The target was a bacterial DNA binding domain-containing protein of the excisionase family.

Target sequence: MTEEKSENLDLLSAEEAAVYLGFSVDYIYRLARANRIPHVTFGRRFIFRKTDLYNWVGTMVQGA

Starting nanobody (VHH), numbered sequentially along the chain: EVQLLESGGGEVQPGGSLRLSCAASGFTISNSVMSWYRQAPGKQREWVSVIFAAGTTRYAESVKGRFTISRDNAKNTLYLQMSSLRAEDTAVYYCTSLQYYDDESLDLYIYWGQGTLVTVKP

The two are predicted to dock like this:
Amino acid sequence: MTEEKSENLDLLSAEEAAVYLGFSVDYIYRLARANRIPHVTFGRRFIFRKTDLYNWVGTMVQGA
Amino acid sequence: EVQLLESGGGEVQPGGSLRLSCAASGFTISNSVMSWYRQAPGKQREWVSVIFAAGTTRYAESVKGRFTISRDNAKNTLYLQMSSLRAEDTAVYYCTSLQYYDDESLDLYIYWGQGTLVTVKP
Repeated sequence: MTEEKSENLDLLSAEEAAVYLGFSVDYIYRLARANRIPHVTFGRRFIFRKTDLYNWVGTMVQGA
Repeated sequence: EVQLLESGGGEVQPGGSLRLSCAASGFTISNSVMSWYRQAPGKQREWVSVIFAAGTTRYAESVKGRFTISRDNAKNTLYLQMSSLRAEDTAVYYCTSLQYYDDESLDLYIYWGQGTLVTVKP
């Protein structure tokens, strides 16, 4: 197992993003496929940056 | 039904402290993204702080180091501990929760409390 001593990773899988936000994993996938949540597509997977997610949550009020 | 009820606002001297509370019902706060927002007279609402379902917290730069968001899951209550208060912190403070109706809708909703007024005297 590779140690993480110099990494500063804030990348989340869809499952991790679901836990982070309190959503179901299916809902995370639906949001990503519809481009309603910040994500990166890597191959067949969606990857989520933590900083993008909390910025995204913060911008929702501004659109109200 | 989701309900949020803020309390703890009041008048305070500059440099003083207050703790705001937000009693939540209709959902479990530990499973939700919870936030504090504020709105000063004549200004747009601004984000203050967030606690994510996993427990990670973030703060607006203007309050970082002075405010602390926390929750008591047993009481289903969100808190904002405010210290080193300044005149520019005067505002109505709102507790919020990010929700969605069901797994079929892509619409996200922010539920808002009624607000609690914090006044920092000049």

All structures and binding effects described here were computed, not measured.

For the mutant carrying V33Y/L108F, predicted association with the target was disfavored relative to the starting design, which remained the baseline. Binder V33 in CDR1 had rested against target L21, and L108 in CDR3 had sat among target F23, Y27, W56 and M60. The mutant could not be placed reliably on the target. Both edits added aromatic bulk, so crowding at either site was plausible.

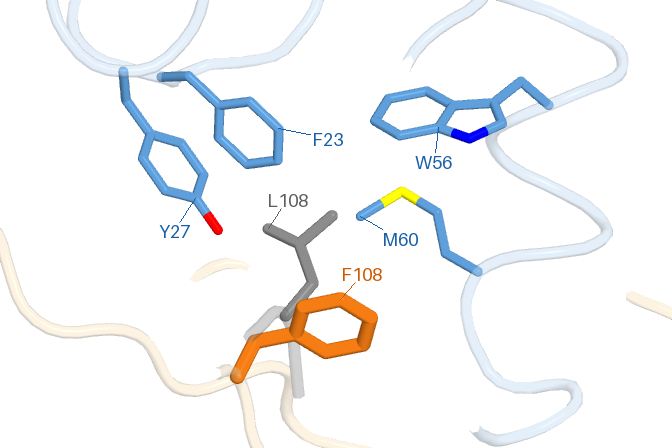
L108F beside target F23, Y27, W56 and M60, with the old side chain in gray, the new one in orange and target residues in blue. Each close-up shows one of several predicted models, with close polar atoms joined by dashes; some don't hold up in repeat predictions, and the text doesn't count them.

Swapping in L98E/D107V was predicted to leave the nanobody a weaker binder. In CDR3, L98 had contacted target F23 and M60, while D107 only grazed target Y27 and R36. No dependable complex emerged. Placing a carboxylate against a nonpolar surface may have been costly, although the two edits were not separated.

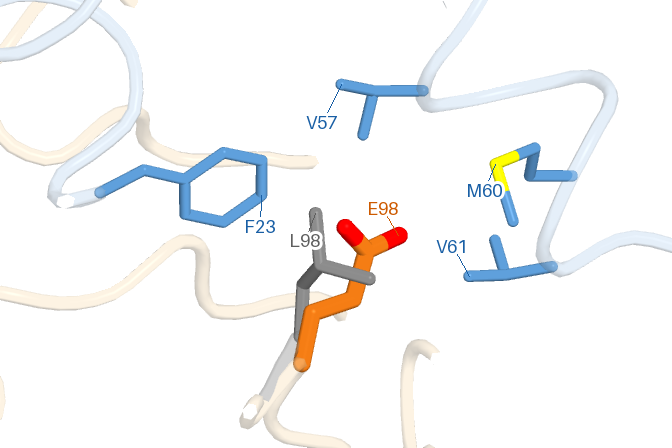
L98E with target F23, V57, M60 and V61.

When A53M was made, predicted binding went down. Binder A53 in CDR2 had lain against target L21 and formed a backbone-to-backbone hydrogen bond with target Y20. The mutant's binding geometry was uncertain, but such a close approach of the two main chains probably left little room for methionine.

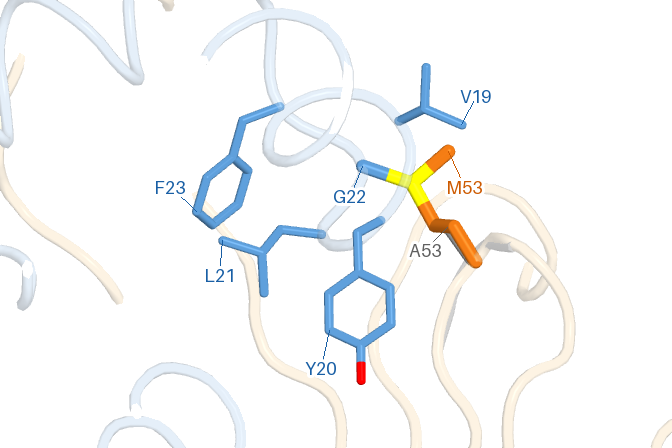
A53M with target V19, Y20, L21, G22 and F23.

Within CDR2, the A54V/T56D change increased predicted affinity. Both original residues had touched target Y20. V54 kept that contact and also reached target V19, while D56 stayed against Y20 and formed a salt bridge with target K50. Either the added nonpolar surface or the charge pairing could have helped, and both edits entered the baseline.

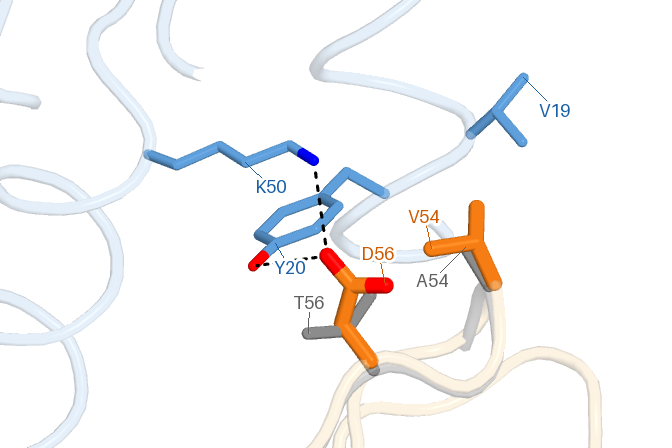
A54V/T56D with target V19, Y20 and K50.

For the V54A/I110P mutant, modelled association was favored over the baseline. The restored A54 still reached target V19 and Y20 and gained a main-chain hydrogen bond with Y20. In CDR3, P110 contacted target V61, whereas I110 had contacted M60. Binder Y37, T96 and L98 picked up target Q62, V61 and V57, respectively, although the D56 salt bridge and the contact of L98 with target F23 were lost. Proline may have restrained the loop in a useful shape, but its effect was not isolated. The baseline now carried T56D/I110P.

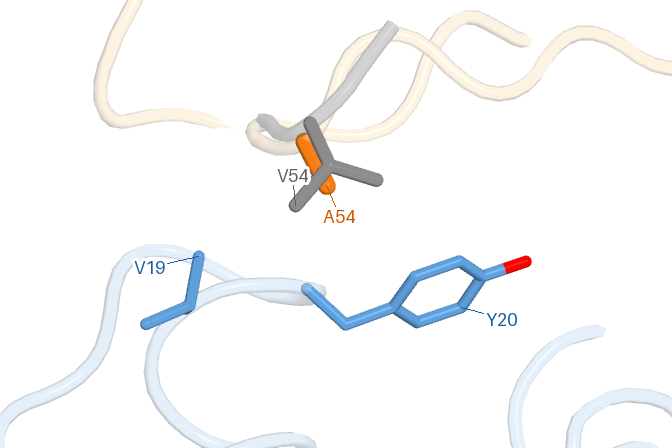
V54A with target V19 and Y20.

Introducing F52S/T96I gave a much weaker predicted binder. F52 in CDR2 had spanned target Y20, L21 and Y54, whereas serine reached only Y20, and neighboring binder residues A54 and D56 lost hydrogen bonds to that tyrosine. I96 in CDR3 met target V61 just as threonine had, so removal of the aromatic ring seemed the likelier cause.

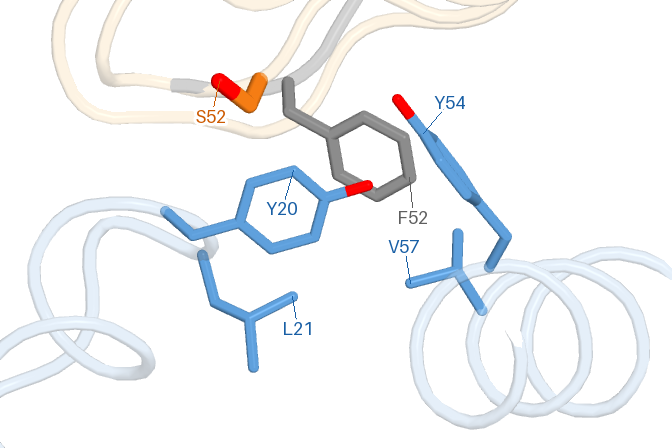
F52S with target Y20, L21, Y54 and V57.

With F52W alone, computed binding fell sharply. Tryptophan kept the contacts of phenylalanine, added target L53 and V57, and hydrogen-bonded to target Y20. Binder D56 also regained its salt bridge, but A54 lost its main-chain bond to Y20. The larger ring may have displaced CDR2, though the contacts did not readily explain so large a drop.

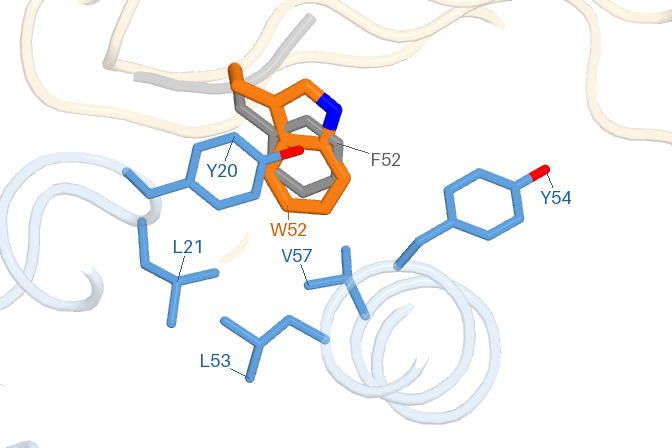
F52W with target Y20, L21, L53, Y54 and V57.

Within CDR3, the D103W/L108F change greatly decreased predicted affinity. D103 had only skimmed the target, whereas W103 lay against target D26, Y27 and R30, and F108 retained the partners of leucine. Elsewhere, binder Y101 gained hydrogen bonds to target S24, but A53 lost its backbone bond to target Y20, and V33 and W47 lost target V57 and Y54, respectively. Extra bulk in CDR3 may have disturbed the fit across the interface.

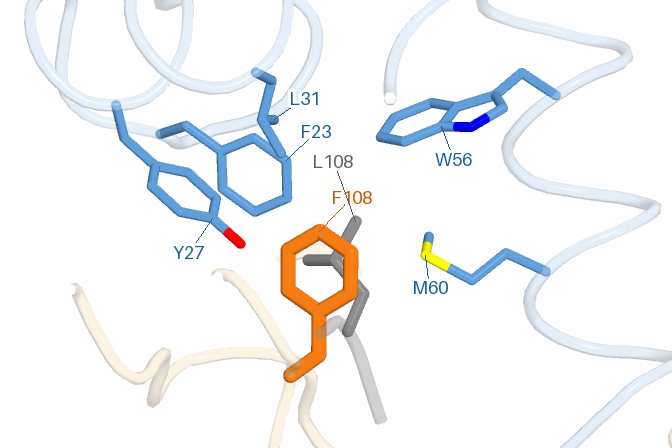
L108F with target F23, Y27, L31, W56 and M60.

For the mutant carrying L98K/L106Y, predicted association was strongly disfavored. Binder L98 had covered target V57, M60 and V61, and L106, also in CDR3, had nestled against target R30, L31 and R36. No reliable arrangement was found. A buried lysine charge or an oversized ring could each have been responsible.

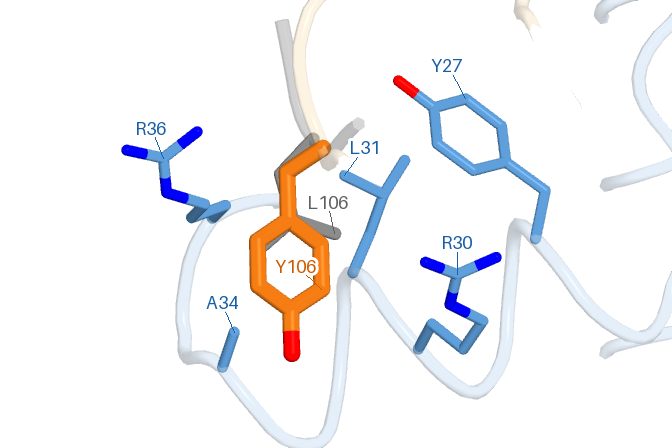
L106Y with target Y27, R30, L31, A34 and R36.

Swapping in R58E/P110V was expected to leave a far weaker binder. R58 in CDR2 had leaned on target Y54, and P110 on target V61. The edits reversed a charge and removed proline's backbone constraint, but without a trustworthy model of the complex the loss could not be traced to either.

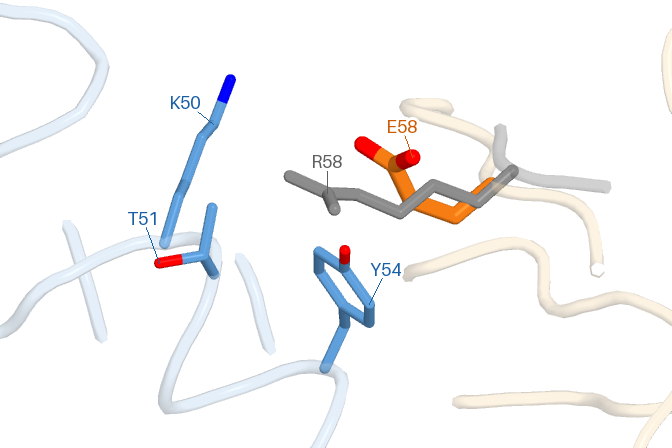
R58E with target K50, T51 and Y54.

When V33M/P110I was made, predicted binding dropped steeply. M33 kept the contacts with target L21 and V57, and I110 touched target M60 as well as V61. Binder D56 and R58 gained salt bridges to target K50 and D10, yet Y37, A53 and A54 lost target Q62, L21 and V19, respectively. The larger side chains may have eased the surrounding surfaces apart.

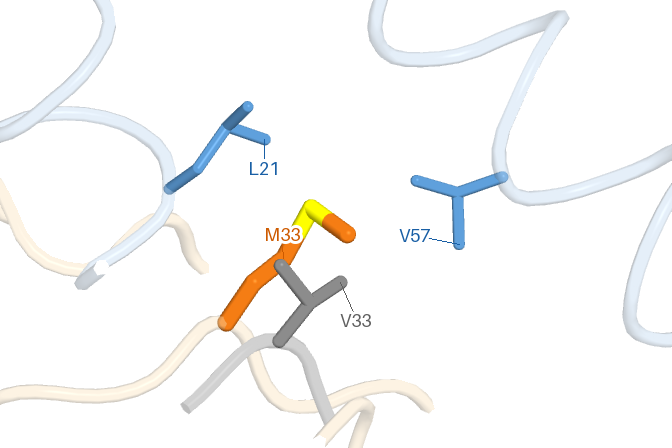
V33M with target L21 and V57.

The single L108K edit greatly decreased computed affinity. Leucine had occupied the patch formed by target F23, Y27, W56 and M60, whereas lysine found no lasting partner and the nanobody shifted on the target. This suggested that the hydrophobic patch could not compensate a charged group for giving up its surrounding water.

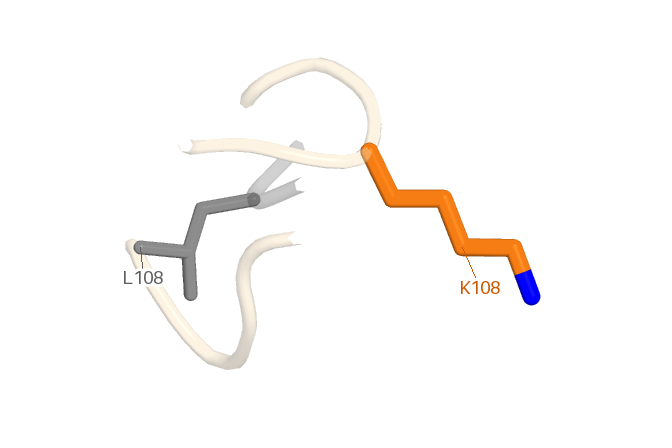
L108K, with the old binder overlaid on the new pose and no target residue near enough to draw.

For the D56M/Y100V mutant, modelled association was disfavored relative to the baseline. M56 touched target Y20 and K50 but lacked aspartate's hydrogen bond to Y20. In CDR3, V100 stayed against target F23 and Y27 but lacked tyrosine's bond to the target S24 backbone. Binder A54 and D107 also lost backbone hydrogen bonds, suggesting that nonpolar contact alone did not replace these polar interactions.

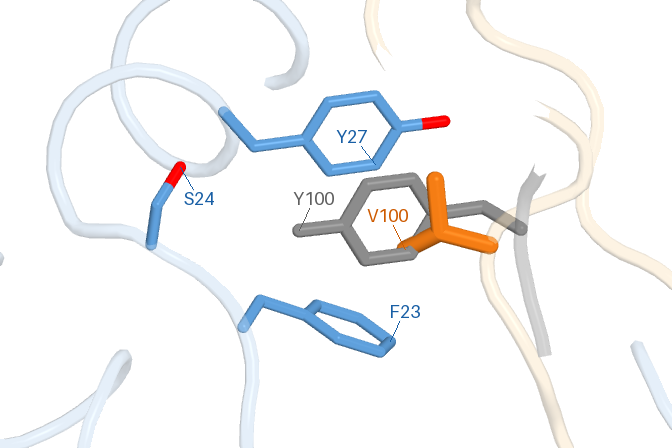
Y100V with target F23, S24 and Y27.

Introducing L98M/L108M left a much weaker predicted binder. M108 kept the partners of leucine, while M98 held target M60 and V61 but lost V57. Binder A54 and D56 also lost their hydrogen bonds to target Y20. Since both sites remained hydrophobic, the branched, less flexible shape of leucine may have mattered at one or both.

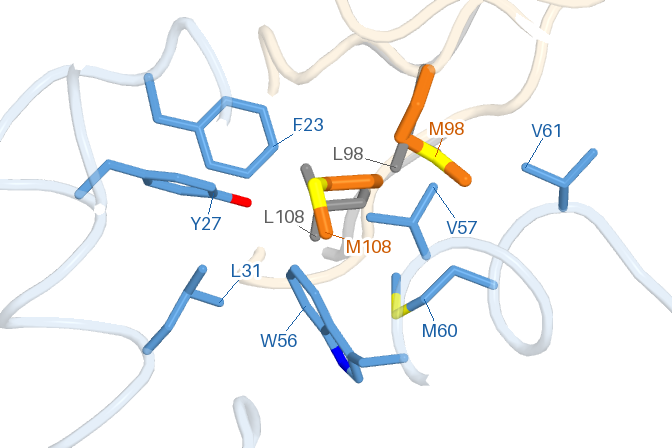
L98M/L108M with target F23, Y27, L31, W56, V57, M60 and V61.

With R58Y/Y100G, expected binding went down markedly. Y58 remained against target Y54 and added a hydrogen bond to target Y20. G100, however, kept none of tyrosine's contacts with target F23, S24 and Y27. Removing the ring and loosening CDR3 offered a plausible explanation, although R58Y was not tested alone.

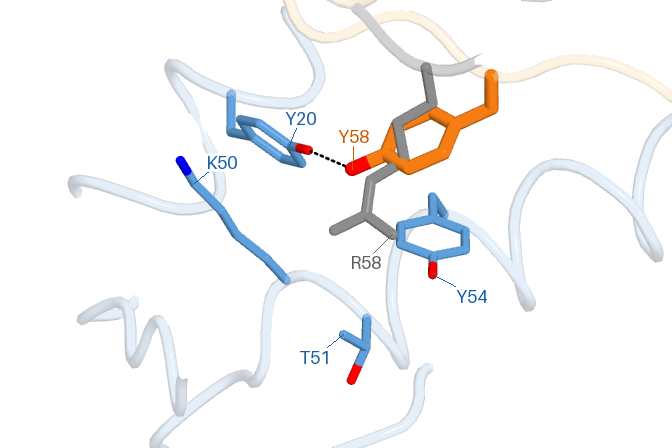
R58Y with target Y20, K50, T51 and Y54.

Within CDR3, the D102E change increased predicted affinity. Aspartate had merely brushed target Y27, whereas glutamate formed a salt bridge with target R30 and a hydrogen bond to target S24. The extra methylene apparently gave the carboxylate enough reach to make these bonds, outweighing its proximity to the like charge of target D26. Binder S105 also gained a backbone hydrogen bond with target R36. D102E joined T56D/I110P in the baseline.

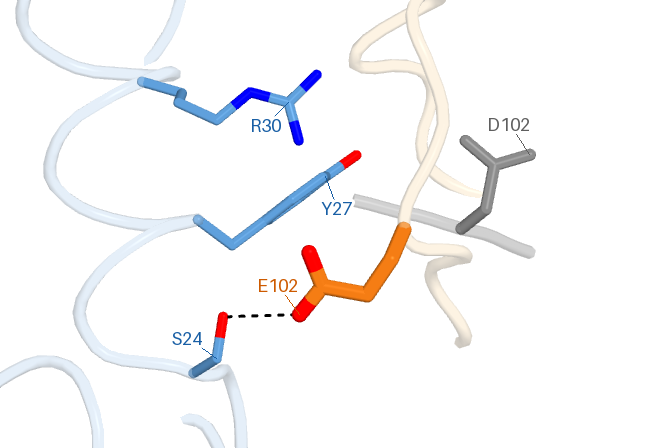
D102E with target S24, Y27 and R30.

For the mutant carrying L108A/P110T, predicted association was strongly disfavored. L108 had engaged target F23, W56 and M60, but alanine made only glancing contact with Y27 and M60. T110 still met target V61, although binder L98 no longer did. An underfilled hydrophobic patch was a likely cost, and the loss of proline may have added to it.

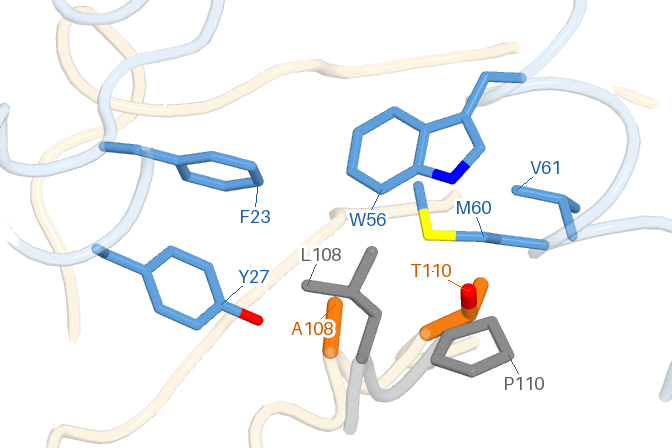
L108A/P110T with target F23, Y27, W56, M60 and V61.

Swapping in L98I/D107N was predicted to leave a far weaker binder. I98 retained target V57, M60 and V61. N107 kept the backbone hydrogen bond with target Y27 but lost aspartate's salt bridge to target R36, and binder S105 also lost its bond to R36. The missing charge was the most visible cause, though a poorer fit of the β-branched isoleucine could not be excluded.

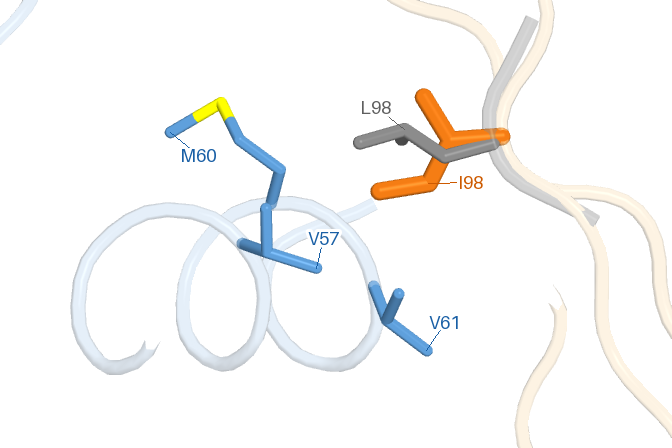
L98I with target V57, M60 and V61.

The best design overall carried T56D/D102E/I110P. It was predicted to bind far better than the starting nanobody, and its interface was modelled with confidence.

Final sequence: EVQLLESGGGEVQPGGSLRLSCAASGFTISNSVMSWYRQAPGKQREWVSVIFAAGDTRYAESVKGRFTISRDNAKNTLYLQMSSLRAEDTAVYYCTSLQYYEDESLDLYPYWGQGTLVTVKP

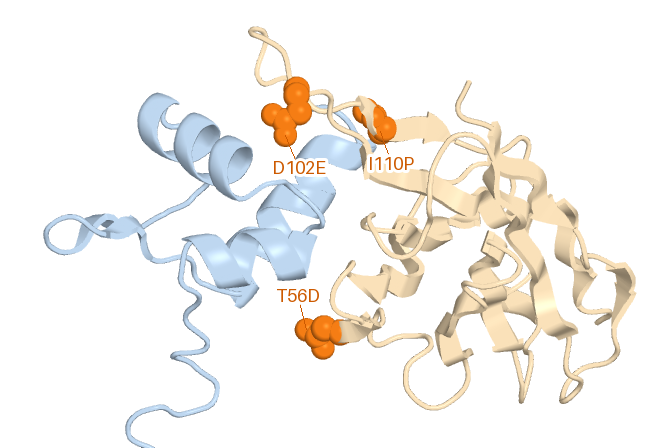
The final complex, with the target in pale blue, the binder in pale orange and side chains that differ from the start as orange spheres.

Taken together, the predictions favored closely fitted hydrophobic side chains bordered by polar contacts. In binder CDR2, this meant phenylalanine at 52 against target Y20, L21 and Y54, small residues at 53 and 54 that let the backbone bond to Y20, and aspartate at 56. In CDR3, it meant leucine at 108 on target F23, W56 and M60, and glutamate at 102 reaching target S24 and R30. Paired edits gave less direct support for binder L98 and P110 near target V61, Y100 on target F23 and Y27, L106 and an acidic residue at 107 beside target R36, and a compact V33 on target L21.

The predictions disfavored extra bulk at binder positions 52 and 53, a charge at 108, and every mutant that replaced L98 or L108 or removed the ring at 52 or 100. Added contacts alone were a poor guide: the salt bridge from binder D56 to target K50 reappeared in several mutants predicted to bind much more weakly, often as backbone bonds to target Y20 were lost.